Antibody substitutions against a DUF11 domain-containing protein

The antibody in these designs covers a patch of beta strands and neighbouring loops on a DUF11 domain-containing protein from Limimaricola cinnabarinus. The patch mixes charged side chains with small and hydrophobic ones. All structures and binding effects described here are inferred by computation, not observed in experiments.

Target sequence: MGTSEGTANEGFPGDRLSYRIEVINAGTEPVTDIAIFDRTPPYTALDAAPANPVALATGVTCNVATPAPAGYSGPLNWTCTGALSPGDHGSVVFVVEIVP

Starting antibody, heavy and light variable domains: VH: QVQLQQSGPGLVKPSQTLSLTCGISGDSISNTGAIWNWLRQSPSRGLEWLGRTFYLIRWHNDYAVSMKSRITINPDTSRNQFSLQLNSVTPEDTAVYYCAREAVIDPNKGFDVIDVWGRGTLVTVSS VL: QSVLTQPPSASGTPGQRVTISCSGSSSNIGALGANWYQQVPGKPPKLLIYYRDYRPSGVSDRFSGSKSGTSASLAISGLQSEDEADYYCEADDFILGGGVFGGGTKLTVL

The predicted pose of the binder on its target:
Amino acid sequence: MGTSEGTANEGFPGDRLSYRIEVINAGTEPVTDIAIFDRTPPYTALDAAPANPVALATGVTCNVATPAPAGYSGPLNWTCTGALSPGDHGSVVFVVEIVP
Amino acid sequence: QVQLQQSGPGLVKPSQTLSLTCGISGDSISNTGAIWNWLRQSPSRGLEWLGRTFYLIRWHNDYAVSMKSRITINPDTSRNQFSLQLNSVTPEDTAVYYCAREAVIDPNKGFDVIDVWGRGTLVTVSS
Amino acid sequence: QSVLTQPPSASGTPGQRVTISCSGSSSNIGALGANWYQQVPGKPPKLLIYYRDYRPSGVSDRFSGSKSGTSASLAISGLQSEDEADYYCEADDFILGGGVFGGGTKLTVL
Repeated sequence: MGTSEGTANEGFPGDRLSYRIEVINAGTEPVTDIAIFDRTPPYTALDAAPANPVALATGVTCNVATPAPAGYSGPLNWTCTGALSPGDHGSVVFVVEIVP
Repeated sequence: QVQLQQSGPGLVKPSQTLSLTCGISGDSISNTGAIWNWLRQSPSRGLEWLGRTFYLIRWHNDYAVSMKSRITINPDTSRNQFSLQLNSVTPEDTAVYYCAREAVIDPNKGFDVIDVWGRGTLVTVSS
Repeated sequence: QSVLTQPPSASGTPGQRVTISCSGSSSNIGALGANWYQQVPGKPPKLLIYYRDYRPSGVSDRFSGSKSGTSASLAISGLQSEDEADYYCEADDFILGGGVFGGGTKLTVL
């Protein structure tokens, strides 16, 4: 099981950056109780509340565990229900704006 | 320069399988930064996303919910191409079929977008 | 049957500003906004706007995009005869798990 991020956080104020966190079950057993953690990078704030809920995969639904409206900076958490089958995958996305 | 070359028959009989192939030049099908899509377009439905294949640690497929029961998309790494198979076709499957690459076009932003399209293949489903 | 809703047609005269709307939901446009494509007859779609308001390299700044709530809008300023085409909105949908499209808008330049 792993995560990935988008491109580098270089940019100018007002630019938006998209971050995609990939989750992959590379094992042989279903994975339950998936939690996804990230945070907004320095000098950024959310451009919008992340999509909520997200269908991560068949039978796996994720919700943003803490309020994360536009303008928020800080930790991001998704709490997922269901079981991610062996070899299956999904992702969550958040977008930030670079702020002065 | 990335280019996509589509091939496959333009006429398919009802209940048969539609099969198309998309060859890739200027990129590798195994490029982890790329997602390989099939779409189609008809006058009555407009543009529809059908599904995709991509490599991240292993090969993955995602299919439109409406198509899941009939569709298969396969990568072919040895030929640097990917295929579409659509089973049990009806005249409602008549459309121009496109393959397309989806990738990040500005690495400083990280948004995946469809940036390269094949020329399209008209597939007519008729007796 | 399109997931996103667009008007079927729009028109304007050269030099005018025209807008094309696209209605979606919180699971698609409301999350990340819309992409916009131009399609000239006989050719594949061409990306004009992505993720609300970005233009790829080579696209004229006469094209602009915006989002309000769960709706997106494409604006074309300084309308030219070569802008006559079909325009499609598209967005990622986080419940359906793929791209969803509008039905297209045929723009006529009078």

Residues are numbered sequentially along each chain, not by an antibody convention. Each design is made from the best design so far and compared with it.

1. What does tryptophan in place of heavy Phe111 do? It is predicted to be severely damaging. In CDR-H3, the phenylalanine lies against target Arg16, Ser18 and Val95. With tryptophan, the antibody cannot be placed reliably on the target, so there are no new contacts to interpret. The larger ring may not fit the space, and Phe111 stays.

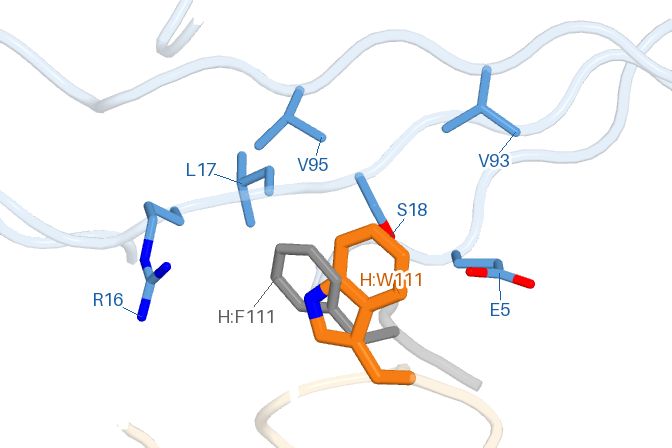
Tryptophan in place of heavy Phe111 near target Arg16, Ser18 and Val95, with the old side chain gray, the new one orange and target residues blue. Here and below, any dashes link polar atoms that lie close in one sampled model; only those that persist from model to model count as bonds in the text.

2. How does a design fare with tyrosine in place of heavy Pro107 and phenylalanine in place of light Ala31? It comes out behind in the prediction, and both are dropped. Heavy position 107, in CDR-H3, has no lasting contact either way. In CDR-L1, light Phe31 keeps the alanine's contact with target Ala51 and adds Pro50. Elsewhere, heavy His60 gains a hydrogen bond to target His89, and light Leu32 reaches target Val95. However, light Phe94 loses target Val93 and its backbone hydrogen bond with Ala55, while light Ile95 leaves target Pro53. The new bulk may displace CDR-L3, though neither substitution can be blamed alone.

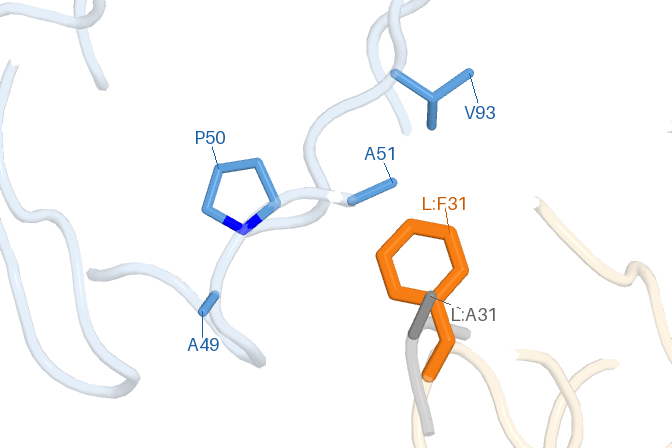
Phenylalanine in place of light Ala31, with target Ala49, Pro50, Ala51 and Val93.

3. What follows from lysine in place of light Gly97? Predicted affinity increases, making this the best design so far. The glycine in CDR-L3 has no consistent hold on the target. Lysine lies along target Ala55 and Leu56 and forms a hydrogen bond with the Leu56 backbone. It probably suits this strand because its long hydrocarbon stem can cover nonpolar surface while its amino group reaches a backbone oxygen.

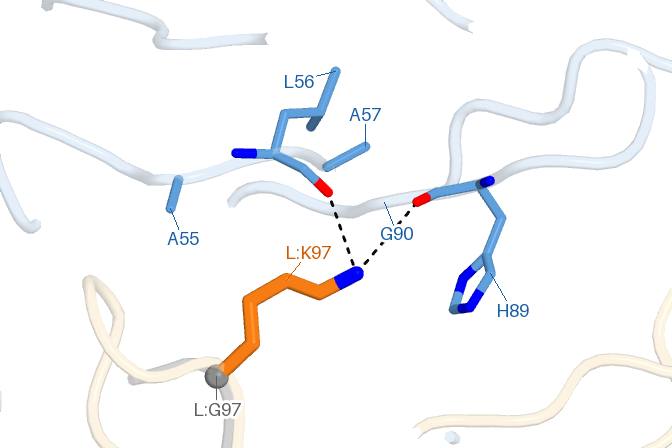
Lysine in place of light Gly97, with target Ala55, Leu56, Ala57 and His89.

4. What about leucine in place of heavy Phe111? This design underperforms in silico by a wide margin and is set aside. Of the phenylalanine's target partners, leucine retains Ser18 but loses Arg16 and Val95. The backbone hydrogen bond between heavy Lys109 and target Ser18 also disappears, as does the contact of heavy Leu56 with target Glu22. Since larger and smaller replacements both fare badly, the site seems to need the size and flat shape of a phenyl ring.

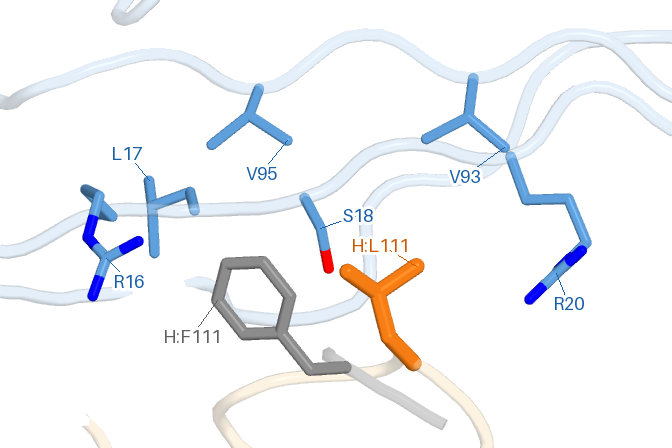
Leucine in place of heavy Phe111, with target Arg16, Leu17, Ser18 and Val95.

5. Does leucine in place of heavy His60 change the outlook? Yes, it is predicted to stabilize the complex and is carried forward. Both side chains sit in CDR-H2 against target Ile24 and His89. With leucine, neighbouring heavy Asn61 gains a backbone hydrogen bond to target His89, while heavy Arg58 leaves target Gly87 and light Lys97 leaves target Ala55. A nonpolar side chain may sit more comfortably beside the isoleucine, but the contacts show only a modest rearrangement.

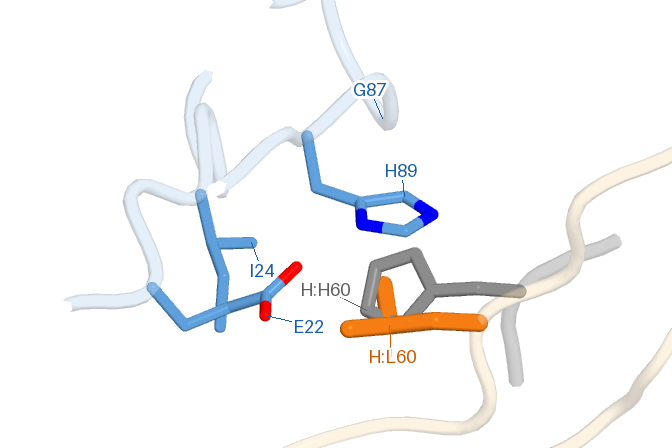
Leucine in place of heavy His60, with target Glu22, Ile24, Gly87 and His89.

6. What happens with lysine in place of light Arg52 and glutamate in place of light Asp92? The pair is predicted to be advantageous and joins the best design so far. In CDR-L2, lysine behaves much like arginine, forming a salt bridge with target Asp47 while remaining near the positive charge of target Arg16. In CDR-L3, glutamate makes a salt bridge to target Arg20, where the shorter aspartate has no regular partner. Heavy Arg58 also regains target Gly87. The longer reach of glutamate is a plausible explanation, but neither substitution is tested alone.

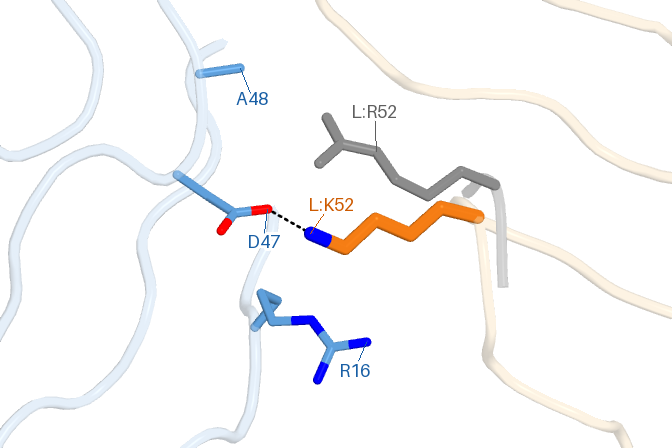
Lysine in place of light Arg52, with target Arg16, Asp47 and Ala48.

7. Does lysine in place of heavy Asn108 matter? Predicted affinity stays about level, and the asparagine remains. Either residue at this CDR-H3 position only grazes target Leu17, and the added charge finds no steady partner.

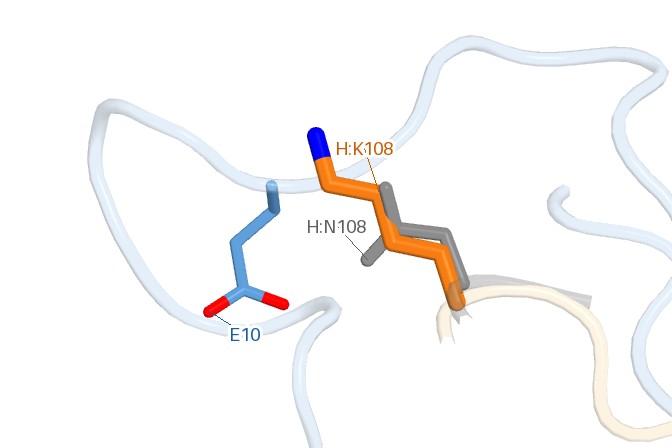
Lysine in place of heavy Asn108, with target Glu10.

8. How does alanine in place of heavy Gly33 compare? It is predicted to be tolerated, without an advantage that would keep it. This CDR-H1 position does not engage the target with either residue, so the extra methyl group probably has nothing to bury.

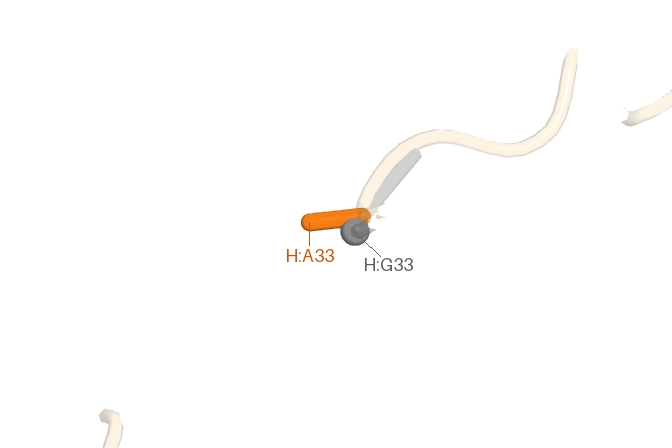
Alanine in place of heavy Gly33, with no target residue near enough to be drawn.

9. And alanine in place of light Gly30? The prediction is essentially unchanged, so glycine stays. Both residues in CDR-L1 merely skim target Ala48 and Ala49. A methyl group seems too small to build a real contact with that loop.

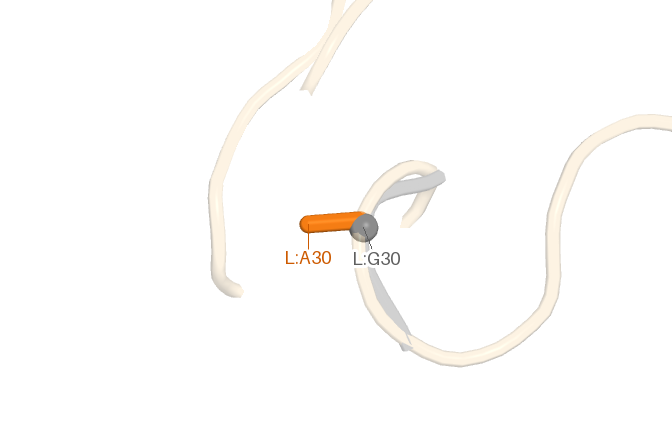
Alanine in place of light Gly30, with no target residue within drawing range.

10. What comes of glutamate in place of light Ala31 together with glutamine in place of light Leu32? Predicted affinity decreases, and neither is kept. Light Glu31 adds target Pro50 to the existing Ala51 contact and forms a hydrogen bond with the Ala51 backbone. Light Leu32 rests on target Val93, whereas glutamine only brushes Ser18, Val93 and Val95. Heavy Arg58 also loses target Gly87. Putting polar groups against this largely nonpolar surface may cost more than the hydrogen bond returns, although the two effects cannot be separated.

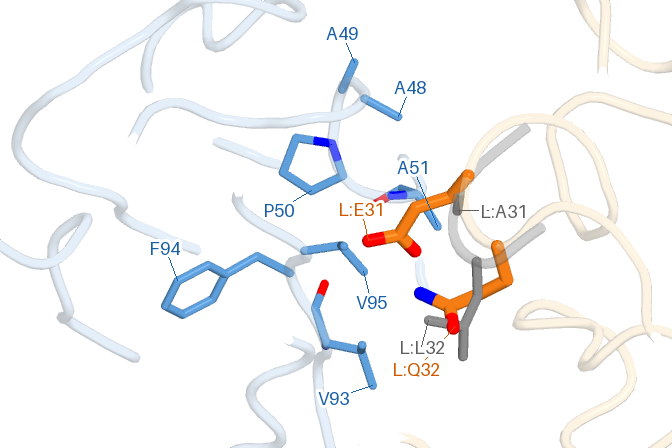
Glutamate in place of light Ala31 and glutamine in place of light Leu32, with target Pro50, Ala51, Val93 and Val95.

11. What is the effect of glutamate in place of heavy Asp112? The design comes out even in the prediction, and aspartate is retained. The salt bridge from this CDR-H3 position to target Arg20 fades to a marginal contact, and heavy Arg58 leaves target Gly87. Light Glu92 also pairs with that arginine, which may explain why the loss costs so little.

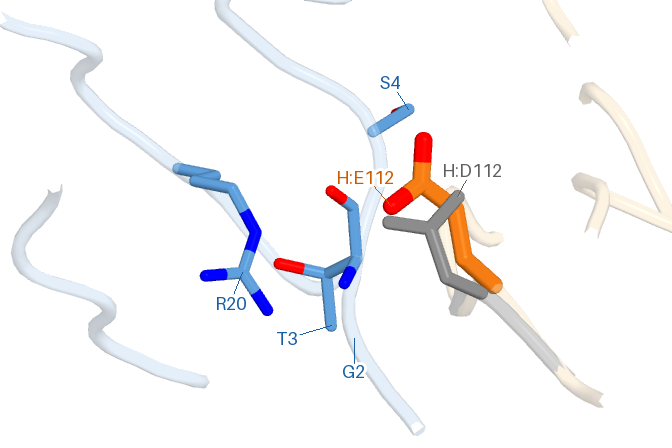
Glutamate in place of heavy Asp112, with target Thr3, Ser4 and Arg20.

12. How does threonine in place of heavy Arg58 fare? It is predicted to be neutral and is not adopted. The CDR-H2 arginine leans on target Gly87, while the shorter threonine only just reaches target Ile24. The Gly87 contact comes and goes between designs and appears to contribute little.

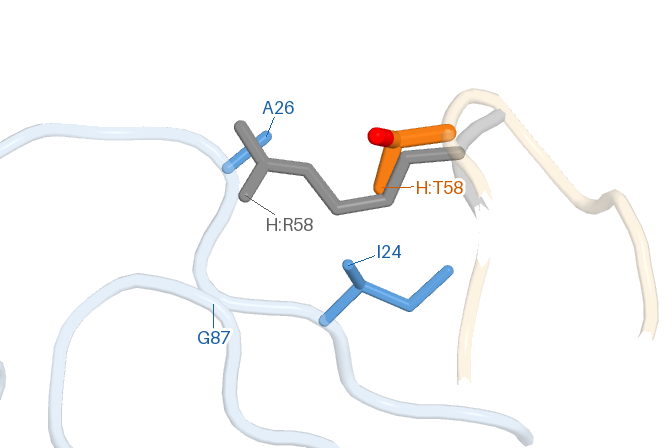
Threonine in place of heavy Arg58, with target Ile24, Ala26 and Gly87.

13. What does methionine in place of light Ile95 bring? It performs about equally in silico, so isoleucine stays. Methionine preserves the CDR-L3 contact with target Pro53 and extends to Val54. Either hydrophobic side chain seems adequate, and the wider contact brings no evident benefit.

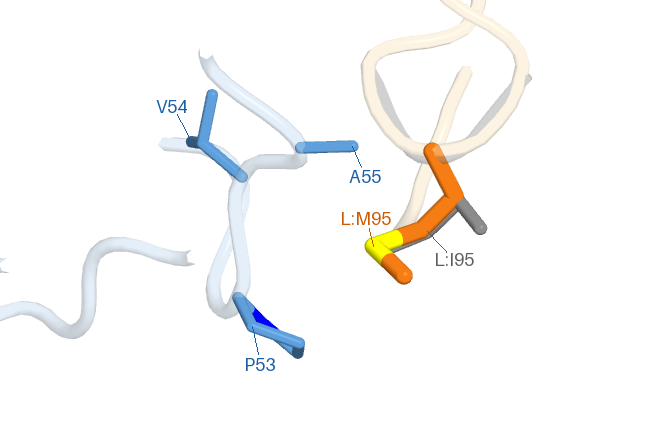
Methionine in place of light Ile95, with target Pro53, Val54 and Ala55.

14. What if the design has tyrosine in place of heavy Phe54 and lysine in place of heavy Asn108? Together they are predicted to be tolerated, with no gain to carry forward. In CDR-H2, the phenylalanine's nonpolar contact with target His89 gives way to a hydrogen bond from tyrosine. Heavy Lys108, already neutral by itself, passes lightly over target Thr7 and Leu17. The exchange at the histidine thus looks roughly even.

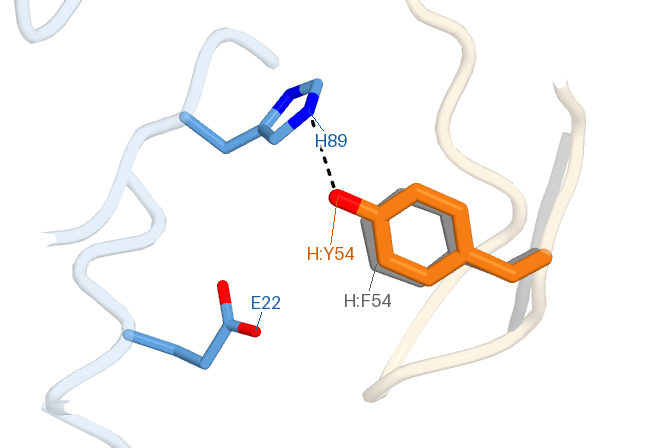
Tyrosine in place of heavy Phe54, with target Glu22 and His89.

15. What happens on going back to histidine in place of heavy Leu60? Predicted affinity hardly moves, and leucine remains. Histidine meets the same target residues, Ile24 and His89. Heavy Asn61 loses its backbone hydrogen bond to target His89, but heavy Arg58 gains a hydrogen bond to the backbone of target Gly87, which may compensate. The advantage of leucine in design 5 is therefore uncertain or dependent on the rest of the antibody.

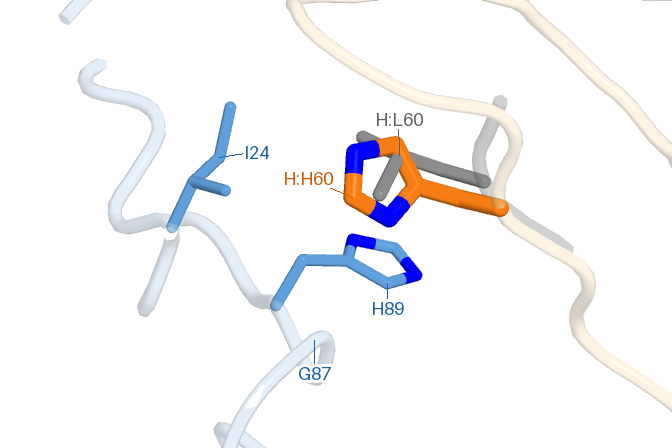
Histidine in place of heavy Leu60, with target Ile24, Gly87 and His89.

16. How does serine in place of heavy Gly110 turn out? It is predicted to leave the complex about as stable, and glycine is kept. The CDR-H3 glycine makes only faint contact with target Ser18, whereas serine forms a hydrogen bond with its backbone. In exchange, heavy Lys109 loses its backbone bond to target Ser18, heavy Asp112 loses its salt bridge to target Arg20, and heavy Ile57 leaves target Ile24. Positively charged heavy Arg52 also comes near target Arg20. These changes may cancel the new bond.

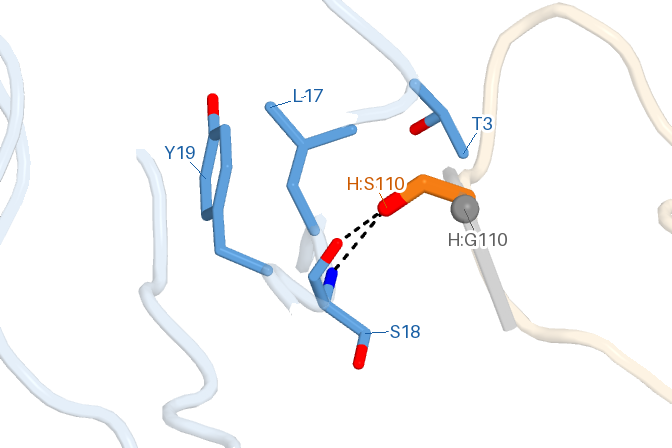
Serine in place of heavy Gly110, with target Leu17, Ser18 and Tyr19.

17. What results from glutamate in place of heavy Pro107? The design is neither ahead nor behind in the prediction, so proline stays. Proline has no persistent target partner, and glutamate only grazes target Thr7. Heavy Arg58 loses target Gly87, and heavy Asp112 loses its salt bridge to target Arg20, again suggesting that these contacts are dispensable in this background.

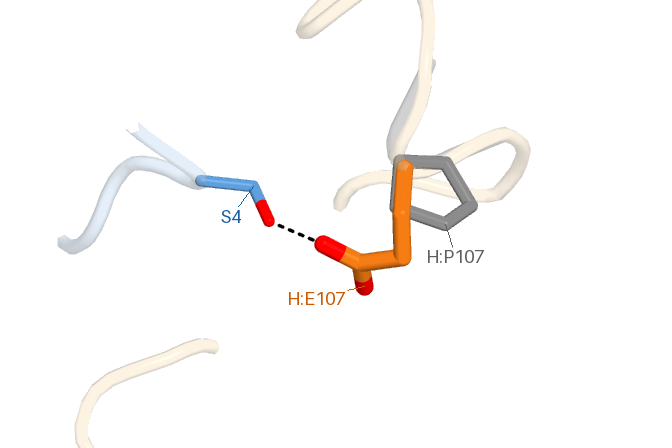
Glutamate in place of heavy Pro107, with target Ser4.

The overall best is design 6, which carries heavy Leu60 and light Lys52, Glu92 and Lys97. It comes out far ahead of the starting antibody in the prediction, and its interface is modelled with confidence.

Final antibody: VH: QVQLQQSGPGLVKPSQTLSLTCGISGDSISNTGAIWNWLRQSPSRGLEWLGRTFYLIRWLNDYAVSMKSRITINPDTSRNQFSLQLNSVTPEDTAVYYCAREAVIDPNKGFDVIDVWGRGTLVTVSS VL: QSVLTQPPSASGTPGQRVTISCSGSSSNIGALGANWYQQVPGKPPKLLIYYKDYRPSGVSDRFSGSKSGTSASLAISGLQSEDEADYYCEAEDFILKGGVFGGGTKLTVL

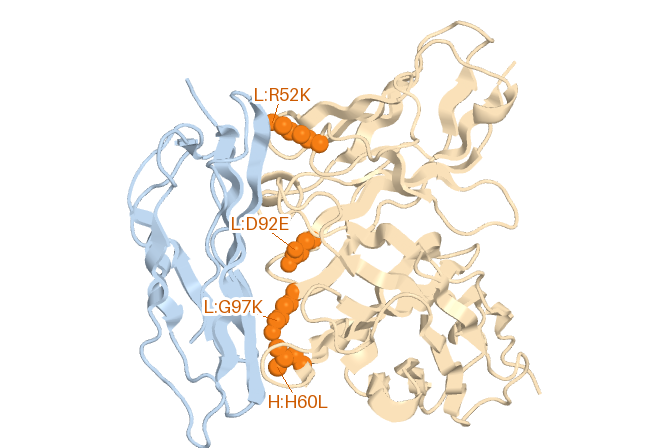
The whole final complex, with the target pale blue, the antibody pale orange and the side chains that differ from the start as orange spheres.

Against this target, the predictions most clearly favor phenylalanine at heavy 111, lying over target Arg16, Leu17, Ser18 and Val95. They also favor lysine at light 97, whose length lets it reach target Leu56 and bond to the backbone. Beside it, the favored design keeps hydrophobic residues at light 94 and 95, covering target Ala51, Pro53, Val54 and Val93, with a backbone hydrogen bond to Ala55. Heavy CDR-H2 covers target Ile24 and His89, with some latitude at positions 54, 58 and 60.

The target's charges are met by opposite ones: light Asp53 with Arg16, light Lys52 with Asp47, and light Glu92 and heavy Asp112 with Arg20. The salt bridge from heavy Asp112 appears optional when light Glu92 is present.

The predictions argue strongly against tryptophan or leucine at heavy 111. They also caution against bulky or polar replacements for light Ala31 and Leu32, though that evidence comes only from paired substitutions. Little predicted affinity is gained by changing peripheral positions such as heavy 33, 107 and 108 or light 30, or by adding a contact that displaces an existing one.